Substitutions in a nanobody against a RICIN domain-containing protein

The target, a RICIN domain-containing protein from Pseudoalteromonas (possibly one domain of it): MSNNEYAISSQLSGLCMQIENASTSNGAKLEQWVCDHAKASQRFTLNSTGDDYFELKSSLSNKCVDIAGKLQTYGADIVQWQCYNGDNQRFQFIE

The starting nanobody, numbered sequentially along its chain: DVQLVESGGGLVQPGGSLRLSCAASESLSGWKTMAWYRQGPGEQRELVAVILGGGLLIYADSVKGRFTISRDNAKNMVYLLMSNLRPEDTAVYYCNRGNREPWGQGTQVTVSS

Predicted starting complex, target first:
């Protein structure tokens, strides 16, 4: 498994995802910010959890990107959280 | 059968640009995630860029700011625009839907002075 780091950006905005305030705490929000390749809060590792799924971990905190519920409004709750192998912490290459 | 055909590779000088193309034989509408991988000599295939449904893009740190992934669903095409190419970008490039069979033949990119 590769240990390469990855950046996540919005196609619409061109901004990069980062952990708010460079926090290492559970529940810290992910936000969009001007891309800065030197910031660990904007770097993630990507690990396969199966053929169809992967998890994203902050390189800063080693916590998982966690998406709660449906994206029904702008600014849906995306946070980092201790990894617990839940469905809201796994992402699919094929939808 | 879905077939993926990569094209657009070639020999370029450092600092040059290329646009790689990935043509699918069937509609990509059911394949919301597409990715580019590369494999250098003696190396394992590595993930370079991903375009996810919902407008998120994932890039390897080594190519962020230099490579751009995009797709054109009307043409069943996925693209990788590579700029400011470096010798370490030399590899065979493959498109894929998530590290799964079938793989295409790939397209060779060679960056040398």
């Amino acid at each position: 498994m590769s240990n390469n780091e990855y950046a996540i950006s919005s196609q619409l905005s061109g901004l990069c995802m980062q952990i708010e305030n460079a926090s290492t705490s559970n529940g810290a929000k992910l936000e969009q910010w001007v891309c800065d390749h030197a910031k660990a809060s904007q770097r993630f590792t990507l690990n396969s959890t199966g053929d169809d799924y992967f998890e994203l971990k902050s390189s800063l905190s080693n916590k998982c990107v966690d998406i709660a519920g449906k994206l029904q409004t702008y600014g849906a709750d995306i946070v980092q959280w201790q990894c617990y192998n839940g469905d809201n912490q796994r992402f699919q290459f094929i939808e | 059968d879905v077939q993926l055909v990569e094209s657009g590779g070639g020999l370029v000088q450092p600092g040059g640009s290329l646009r790689l193309s990935c043509a699918a034989s069937e509609s990509l509408s059911g394949w919301k995630t597409m990715a580019w991988y590369r494999q250098g000599p003696g190396e394992q295939r590595e993930l370079v860029a991903v375009i996810l449904g919902g407008g998120l893009l994932i890039y390897a740190d080594s190519v962020k700011g230099r490579f751009t992934i995009s797709r054109d669903n009307a043409k069943n095409m996925v693209y990788l625009l590579m700029s400011n190419l470096r010798p370490e970008d030399t590899a065979v490039y493959y498109c894929n839907r998530g590290n799964r069979e079938p793989w295409g033949q790939g397209t060779q990119v060679t960056v040398s002075s």

All structures and outcomes here came from computer prediction, and none was measured in an experiment.

1. Tyrosine in place of Leu57, in the binder's CDR2, decreased predicted affinity. Leu57 had made a backbone-to-backbone hydrogen bond with target Ser9 and rested against target Gln11. With tyrosine, the complex could not be modelled reliably. A bulky ring may fit poorly beside the paired backbones. The starting design remained the running best.

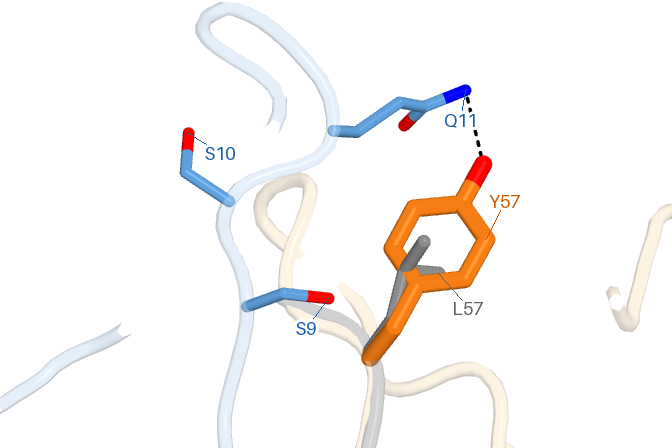
Tyrosine (new side chain, orange) in place of Leu57 (old side chain, gray), with target Ser9, Ser10 and Gln11 in blue. The close-ups each come from a single predicted structure, whose polar contacts are dashed; only those that persist from model to model count as bonds in the text.

2. Serine in place of Thr33 in CDR1, with phenylalanine in place of Tyr59 in CDR2, increased predicted affinity. Ser33 kept threonine's contact with target Phe93 and its hydrogen bond to that residue's backbone, and added a bond between the two backbones. Phe59 preserved the backbone bond with target Ala7. Shedding a methyl group may have let CDR1 settle closer, though neither substitution was tested alone. This became the running best.

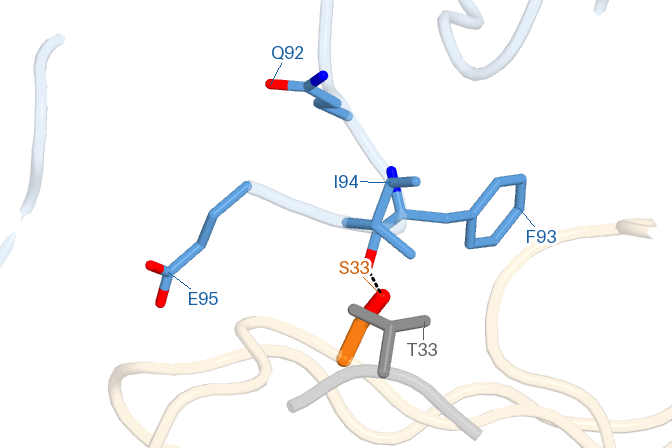
Serine in place of Thr33, with target Gln92, Phe93, Ile94 and Glu95.

3. Tyrosine in place of Ile51 and asparagine in place of Gly54, both in CDR2, gave a design expected to be a stronger binder. Ile51 had only grazed target Gln11, whereas the longer, polar tyrosine lay against it and formed a hydrogen bond. Gly54 had lacked a consistent partner, but asparagine bonded to the backbone of target Leu71 and touched Leu71 and Gln72. Binder Leu56 also gained contact with target Ile8. Either substitution could have contributed, and both were carried forward.

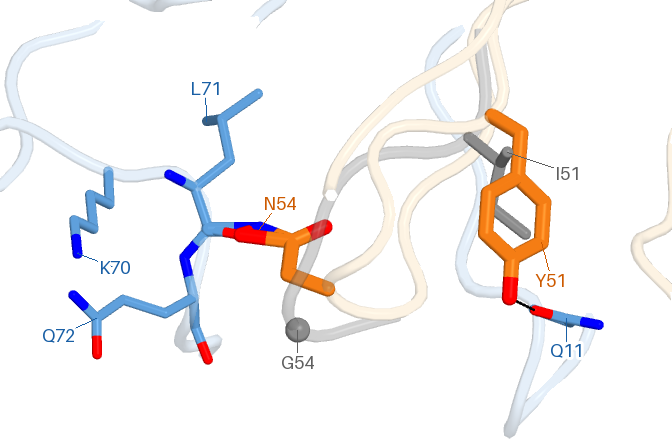
Asparagine in place of Gly54 and tyrosine in place of Ile51, with target Gln11, Lys70, Leu71 and Gln72.

4. Aspartate in place of Gly30, in CDR1, was predicted to be harmless, with no clear gain. Glycine had made no regular contact, and aspartate only brushed target Glu95. The two negative charges were probably too loosely associated to matter. Design 3 stayed the running best.

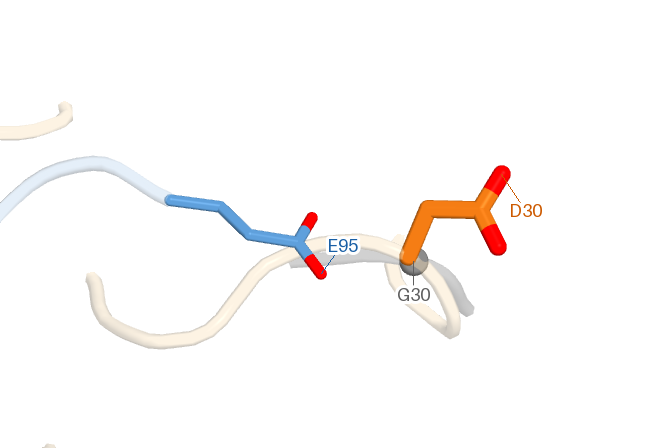
Aspartate in place of Gly30, with target Glu95.

5. With asparagine in place of Lys32 in CDR1 and leucine in place of Gly55 in CDR2, predicted affinity decreased sharply. Lys32 had lain against the oppositely charged target Glu95, and Gly55 had shared a backbone hydrogen bond with target Gln11. No dependable binding arrangement emerged for the new design. Glycine allows backbone angles that leucine disfavors, and asparagine lacks lysine's charge and reach, so either could have been responsible. Neither was kept.

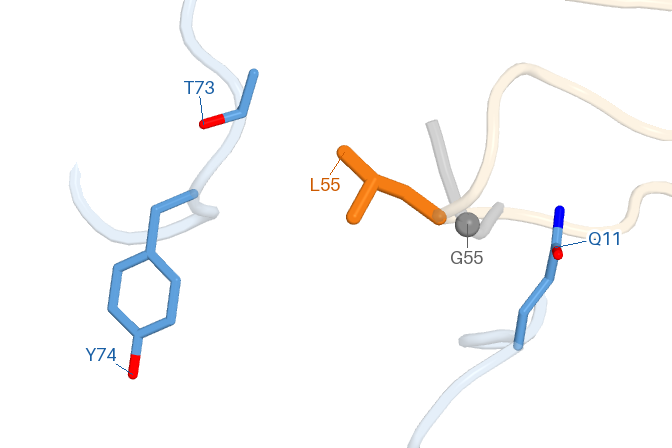
Leucine in place of Gly55, with target Gln11, Thr73 and Tyr74.

6. Isoleucine in place of Leu52 and arginine in place of Leu57, both in CDR2, were together predicted to be very harmful. Leu52 had lightly touched target Phe54 and Leu71, while Leu57 had bonded to the backbone of target Ser9 and leaned on Gln11. The binder's placement now became uncertain. Arginine, like tyrosine earlier, may have been too large at position 57, but isoleucine's role could not be separated. Both leucines stayed.

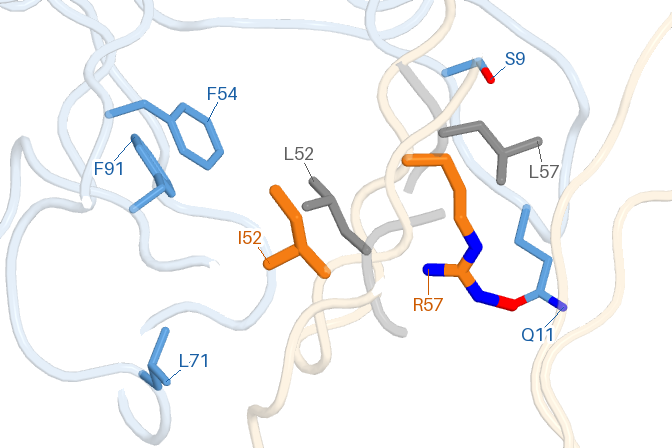
Arginine in place of Leu57 and isoleucine in place of Leu52, with target Ser9, Gln11, Phe54, Leu71 and Phe91.

7. Glutamate in place of Trp31, in CDR1, left predicted affinity essentially unchanged. Both side chains made only glancing contact with target Glu95. Binder Lys64 gained a hydrogen bond to target Gln42, without evident benefit. Tolerance of so drastic a chemical change suggested that position 31 lay at the fringe of the interface. The running best kept tryptophan.

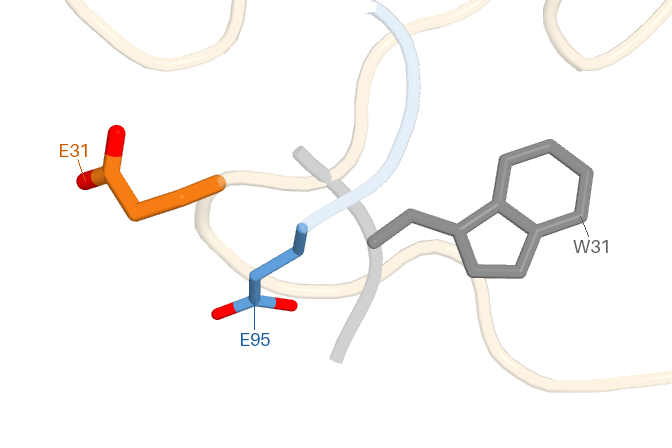
Glutamate in place of Trp31, with target Glu95 and the old binder laid onto the new pose.

8. Leucine in place of Ser33, in CDR1, was expected to make a much weaker binder. Serine had sat against target Phe93 and hydrogen-bonded to its backbone, and without it no trustworthy complex was found. Leucine is larger and has no hydroxyl, whereas both serine and threonine offered a small polar group, which this spot probably required. Serine was retained.

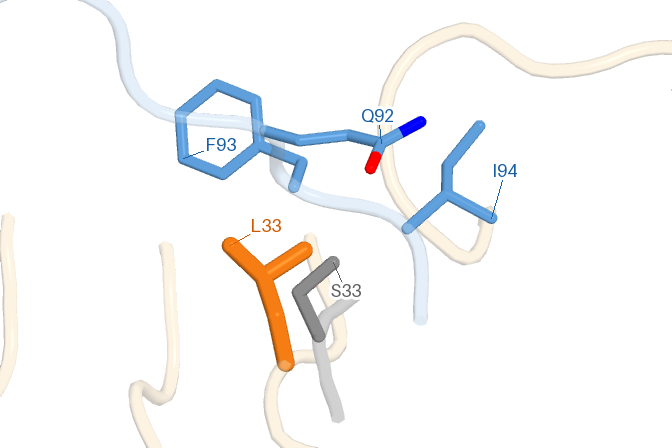
Leucine in place of Ser33, with target Gln92, Phe93 and Ile94.

9. Leucine in place of Ser33, now joined by threonine in place of Asn54 in CDR2, greatly decreased predicted affinity. The substitutions removed the side chains that had reached the backbones of target Phe93 and Leu71, and the modelled complex was unreliable. Since Leu33 alone had been enough to do this, little could be learned about threonine. Design 3 remained the running best.

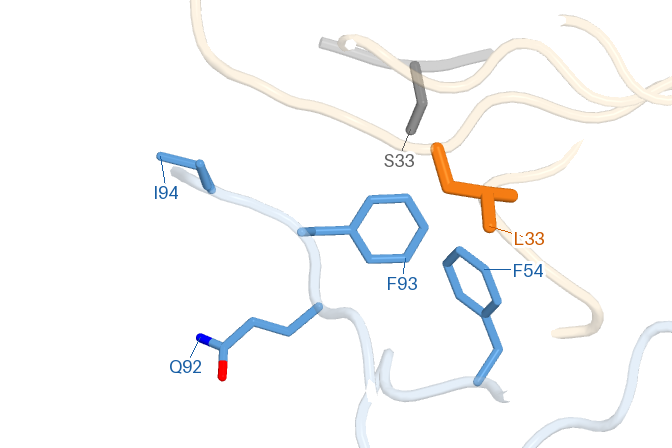
Leucine in place of Ser33, with target Phe54, Gln92, Phe93 and Ile94.

10. Isoleucine in place of both Tyr51 and Leu56, in CDR2, was predicted to be harmful. Position 51 lost its hydrogen bond to target Gln11 and returned to a faint contact. Leu56 had nestled against target Ile8 and Leu71, but isoleucine, which branches nearer the backbone, merely skimmed Ile8 and Ser9. Either loosening could explain the result, and the pair was dropped.

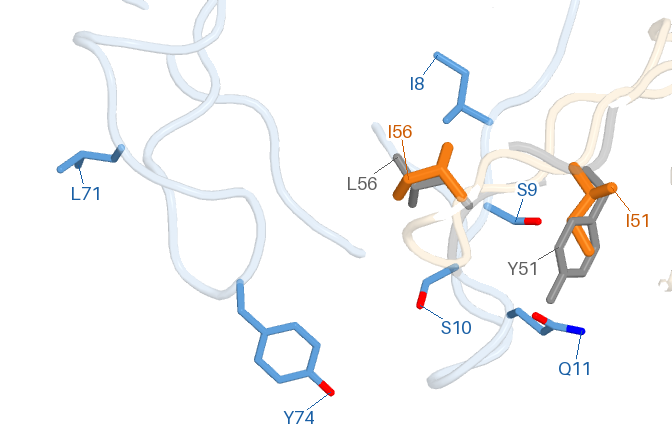
Isoleucine in place of Leu56 and Tyr51, with target Ile8, Ser9, Ser10, Gln11, Leu71 and Tyr74.

11. Arginine in place of Leu52 and isoleucine in place of Leu57, in CDR2, produced a far weaker binder by prediction. No convincing pose remained to compare with the leucines' contacts. Arginine would bring a charge toward hydrophobic target Phe54 and Leu71, and isoleucine's early branch might crowd the backbone pairing with target Ser9. The two effects could not be disentangled, and neither substitution was adopted.

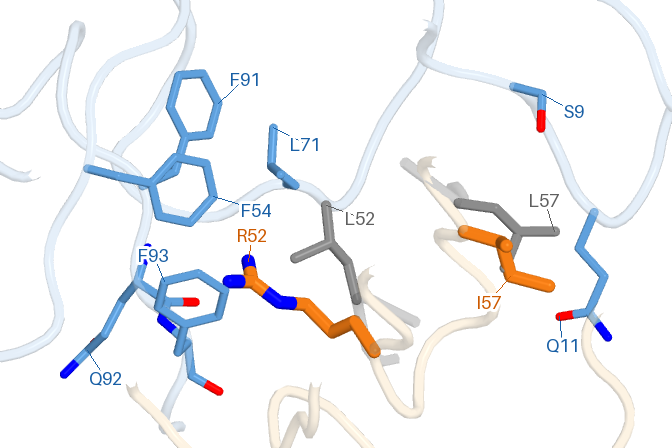
Arginine in place of Leu52 and isoleucine in place of Leu57, laid onto the earlier design's pose, with target Ser9, Gln11, Phe54, Leu71 and Phe91 to Phe93.

12. Asparagine in place of Leu52, this time as the only CDR2 substitution, decreased predicted affinity steeply. The binder could no longer be positioned with confidence, a large effect that leucine's slight contacts with target Phe54 and Leu71 did not readily explain. A polar amide may suit these hydrophobic neighbors poorly, or leucine may have helped shape the loop. Leu52 was kept.

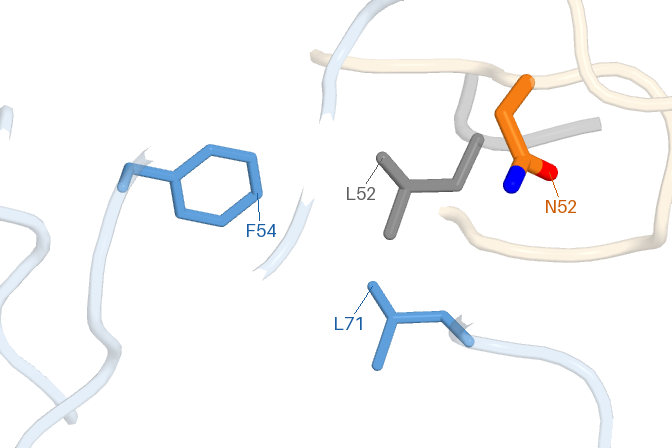
Asparagine in place of Leu52, laid onto the earlier design's pose, with target Phe54 and Leu71.

13. Arginine in place of Asn99, in CDR3, was predicted to be helpful. Asparagine had had no lasting contact with the target, while arginine just reached target Asp52. Attraction between opposite charges was a plausible cause, although so marginal a contact was thin evidence. This design became the running best.

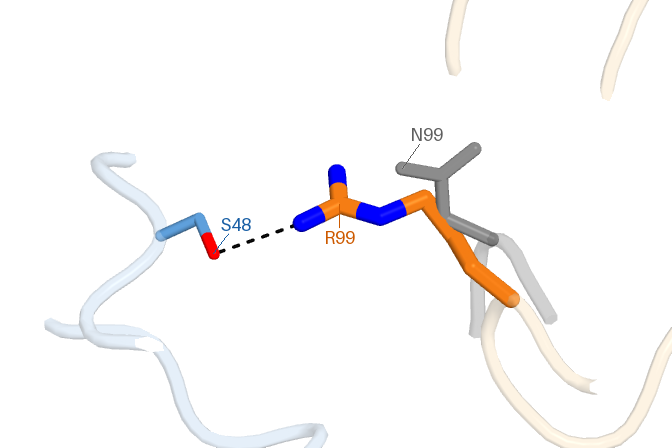
Arginine in place of Asn99, with target Ser48.

14. Valine in place of Phe59, in CDR2, increased predicted affinity. Valine kept the backbone bond with target Ala7 and also fitted against that residue, perhaps because it is compact and favors strand conformations. Binder Asp61 gained contacts with target Tyr6 and Arg43, and the backbone of binder Ile69 bonded to target Gln11. Meanwhile, binder Tyr51 lost its bond to Gln11, and binder Arg100 its salt bridge with target Asp52. The interface had apparently shifted as a whole, and valine was carried forward.

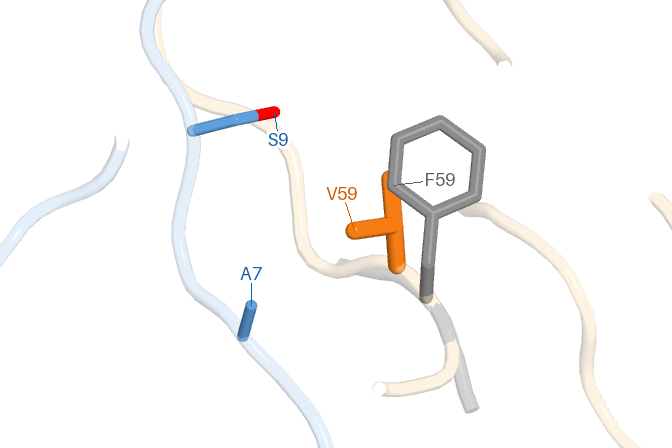
Valine in place of Phe59, with target Ala7 and Ser9.

15. Serine in place of Leu57 and phenylalanine in place of Val59, both in CDR2, made little difference to predicted affinity. Ser57 maintained the backbone bond with target Ser9 and added a hydrogen bond to target Gln11. Phe59 kept its backbone bond with target Ala7 but rested on Ser9 instead. Binder Tyr51 and Leu52 gained bonds to Gln11, and binder Ser33 to the backbone of target Gln92, while the Asp61–Tyr6 and Ile69–Gln11 contacts disappeared. Serine may have offset the loss of valine. Design 14 stayed the running best.

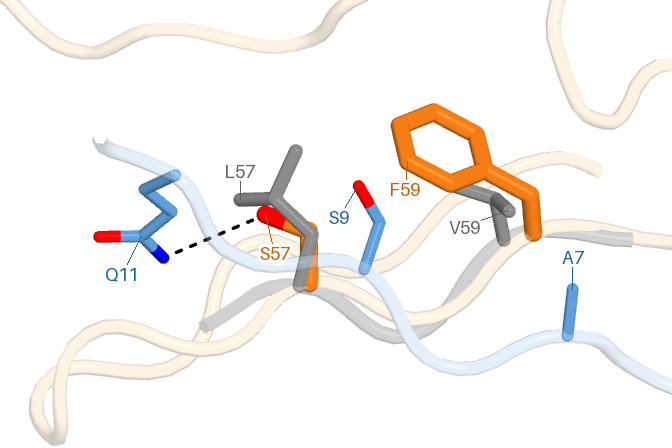
Serine in place of Leu57 and phenylalanine in place of Val59, with target Ala7, Ser9 and Gln11.

16. Methionine in place of Leu52 and phenylalanine in place of Val59, in CDR2, were expected to yield a weaker binder. Leu52 had by now come to rest on target Phe91, and methionine touched both Phe91 and Phe54. Phe59 retained only the backbone bond with target Ala7. Binder Leu47 and Tyr51 regained hydrogen bonds, but binder Asp61 lost contact with target Tyr6, and binder Lys64 with target Cys16 and Asp36. Giving up valine might alone have explained the decline, leaving methionine's effect unresolved. Neither substitution was kept.

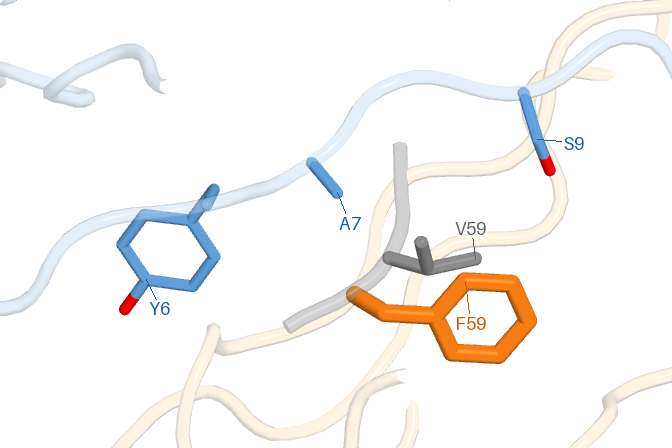
Phenylalanine in place of Val59, with target Tyr6, Ala7 and Ser9.

Design 14 was the overall best, carrying Ser33, Tyr51, Asn54, Val59 and Arg99. It was expected to be a much stronger binder than the start, though its modelled interface was only moderately certain.

Its sequence: DVQLVESGGGLVQPGGSLRLSCAASESLSGWKSMAWYRQGPGEQRELVAVYLGNGLLIVADSVKGRFTISRDNAKNMVYLLMSNLRPEDTAVYYCNRGRREPWGQGTQVTVSS

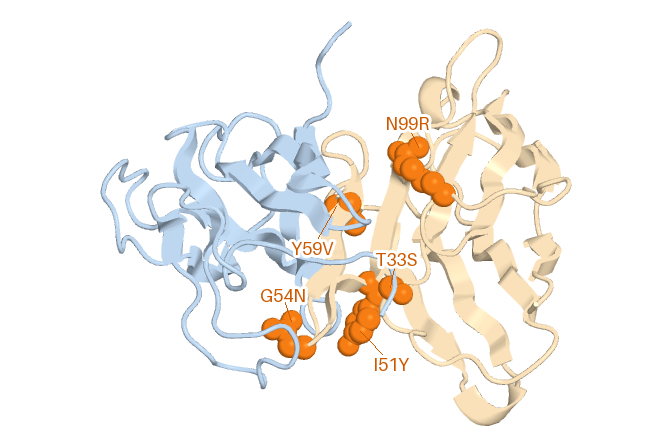
The whole final complex, with the target pale blue, the binder pale orange and side chains differing from the start as orange spheres.

The predictions favored a binder that ran its backbone alongside the target's, pairing Gly55, Leu57, Val59 and Asp61 with target Gln11, Ser9, Ala7 and Glu5. Along this stretch they preferred valine over phenylalanine at 59, and leucine, or possibly serine, at 57. Hydrophobic binder residues Leu47, Val50, Leu52, Leu56 and Ile58 covered target Tyr6, Ile8, Phe54, Leu56, Phe91 and Phe93. A small hydroxyl-bearing residue at 33 suited target Phe93, and arginine at 99 suited the region near target Asp52. Tyr51 and Asn54 were favored as a pair, while positions 30 and 31 tolerated acidic residues.

The clearest things to avoid, by these predictions, were leucine at 33, asparagine at 52 and tyrosine at 57. Replacing Lys32, Gly55 or Leu56, or putting arginine or isoleucine at 52 or 57, was also disfavored, though only on the evidence of paired substitutions.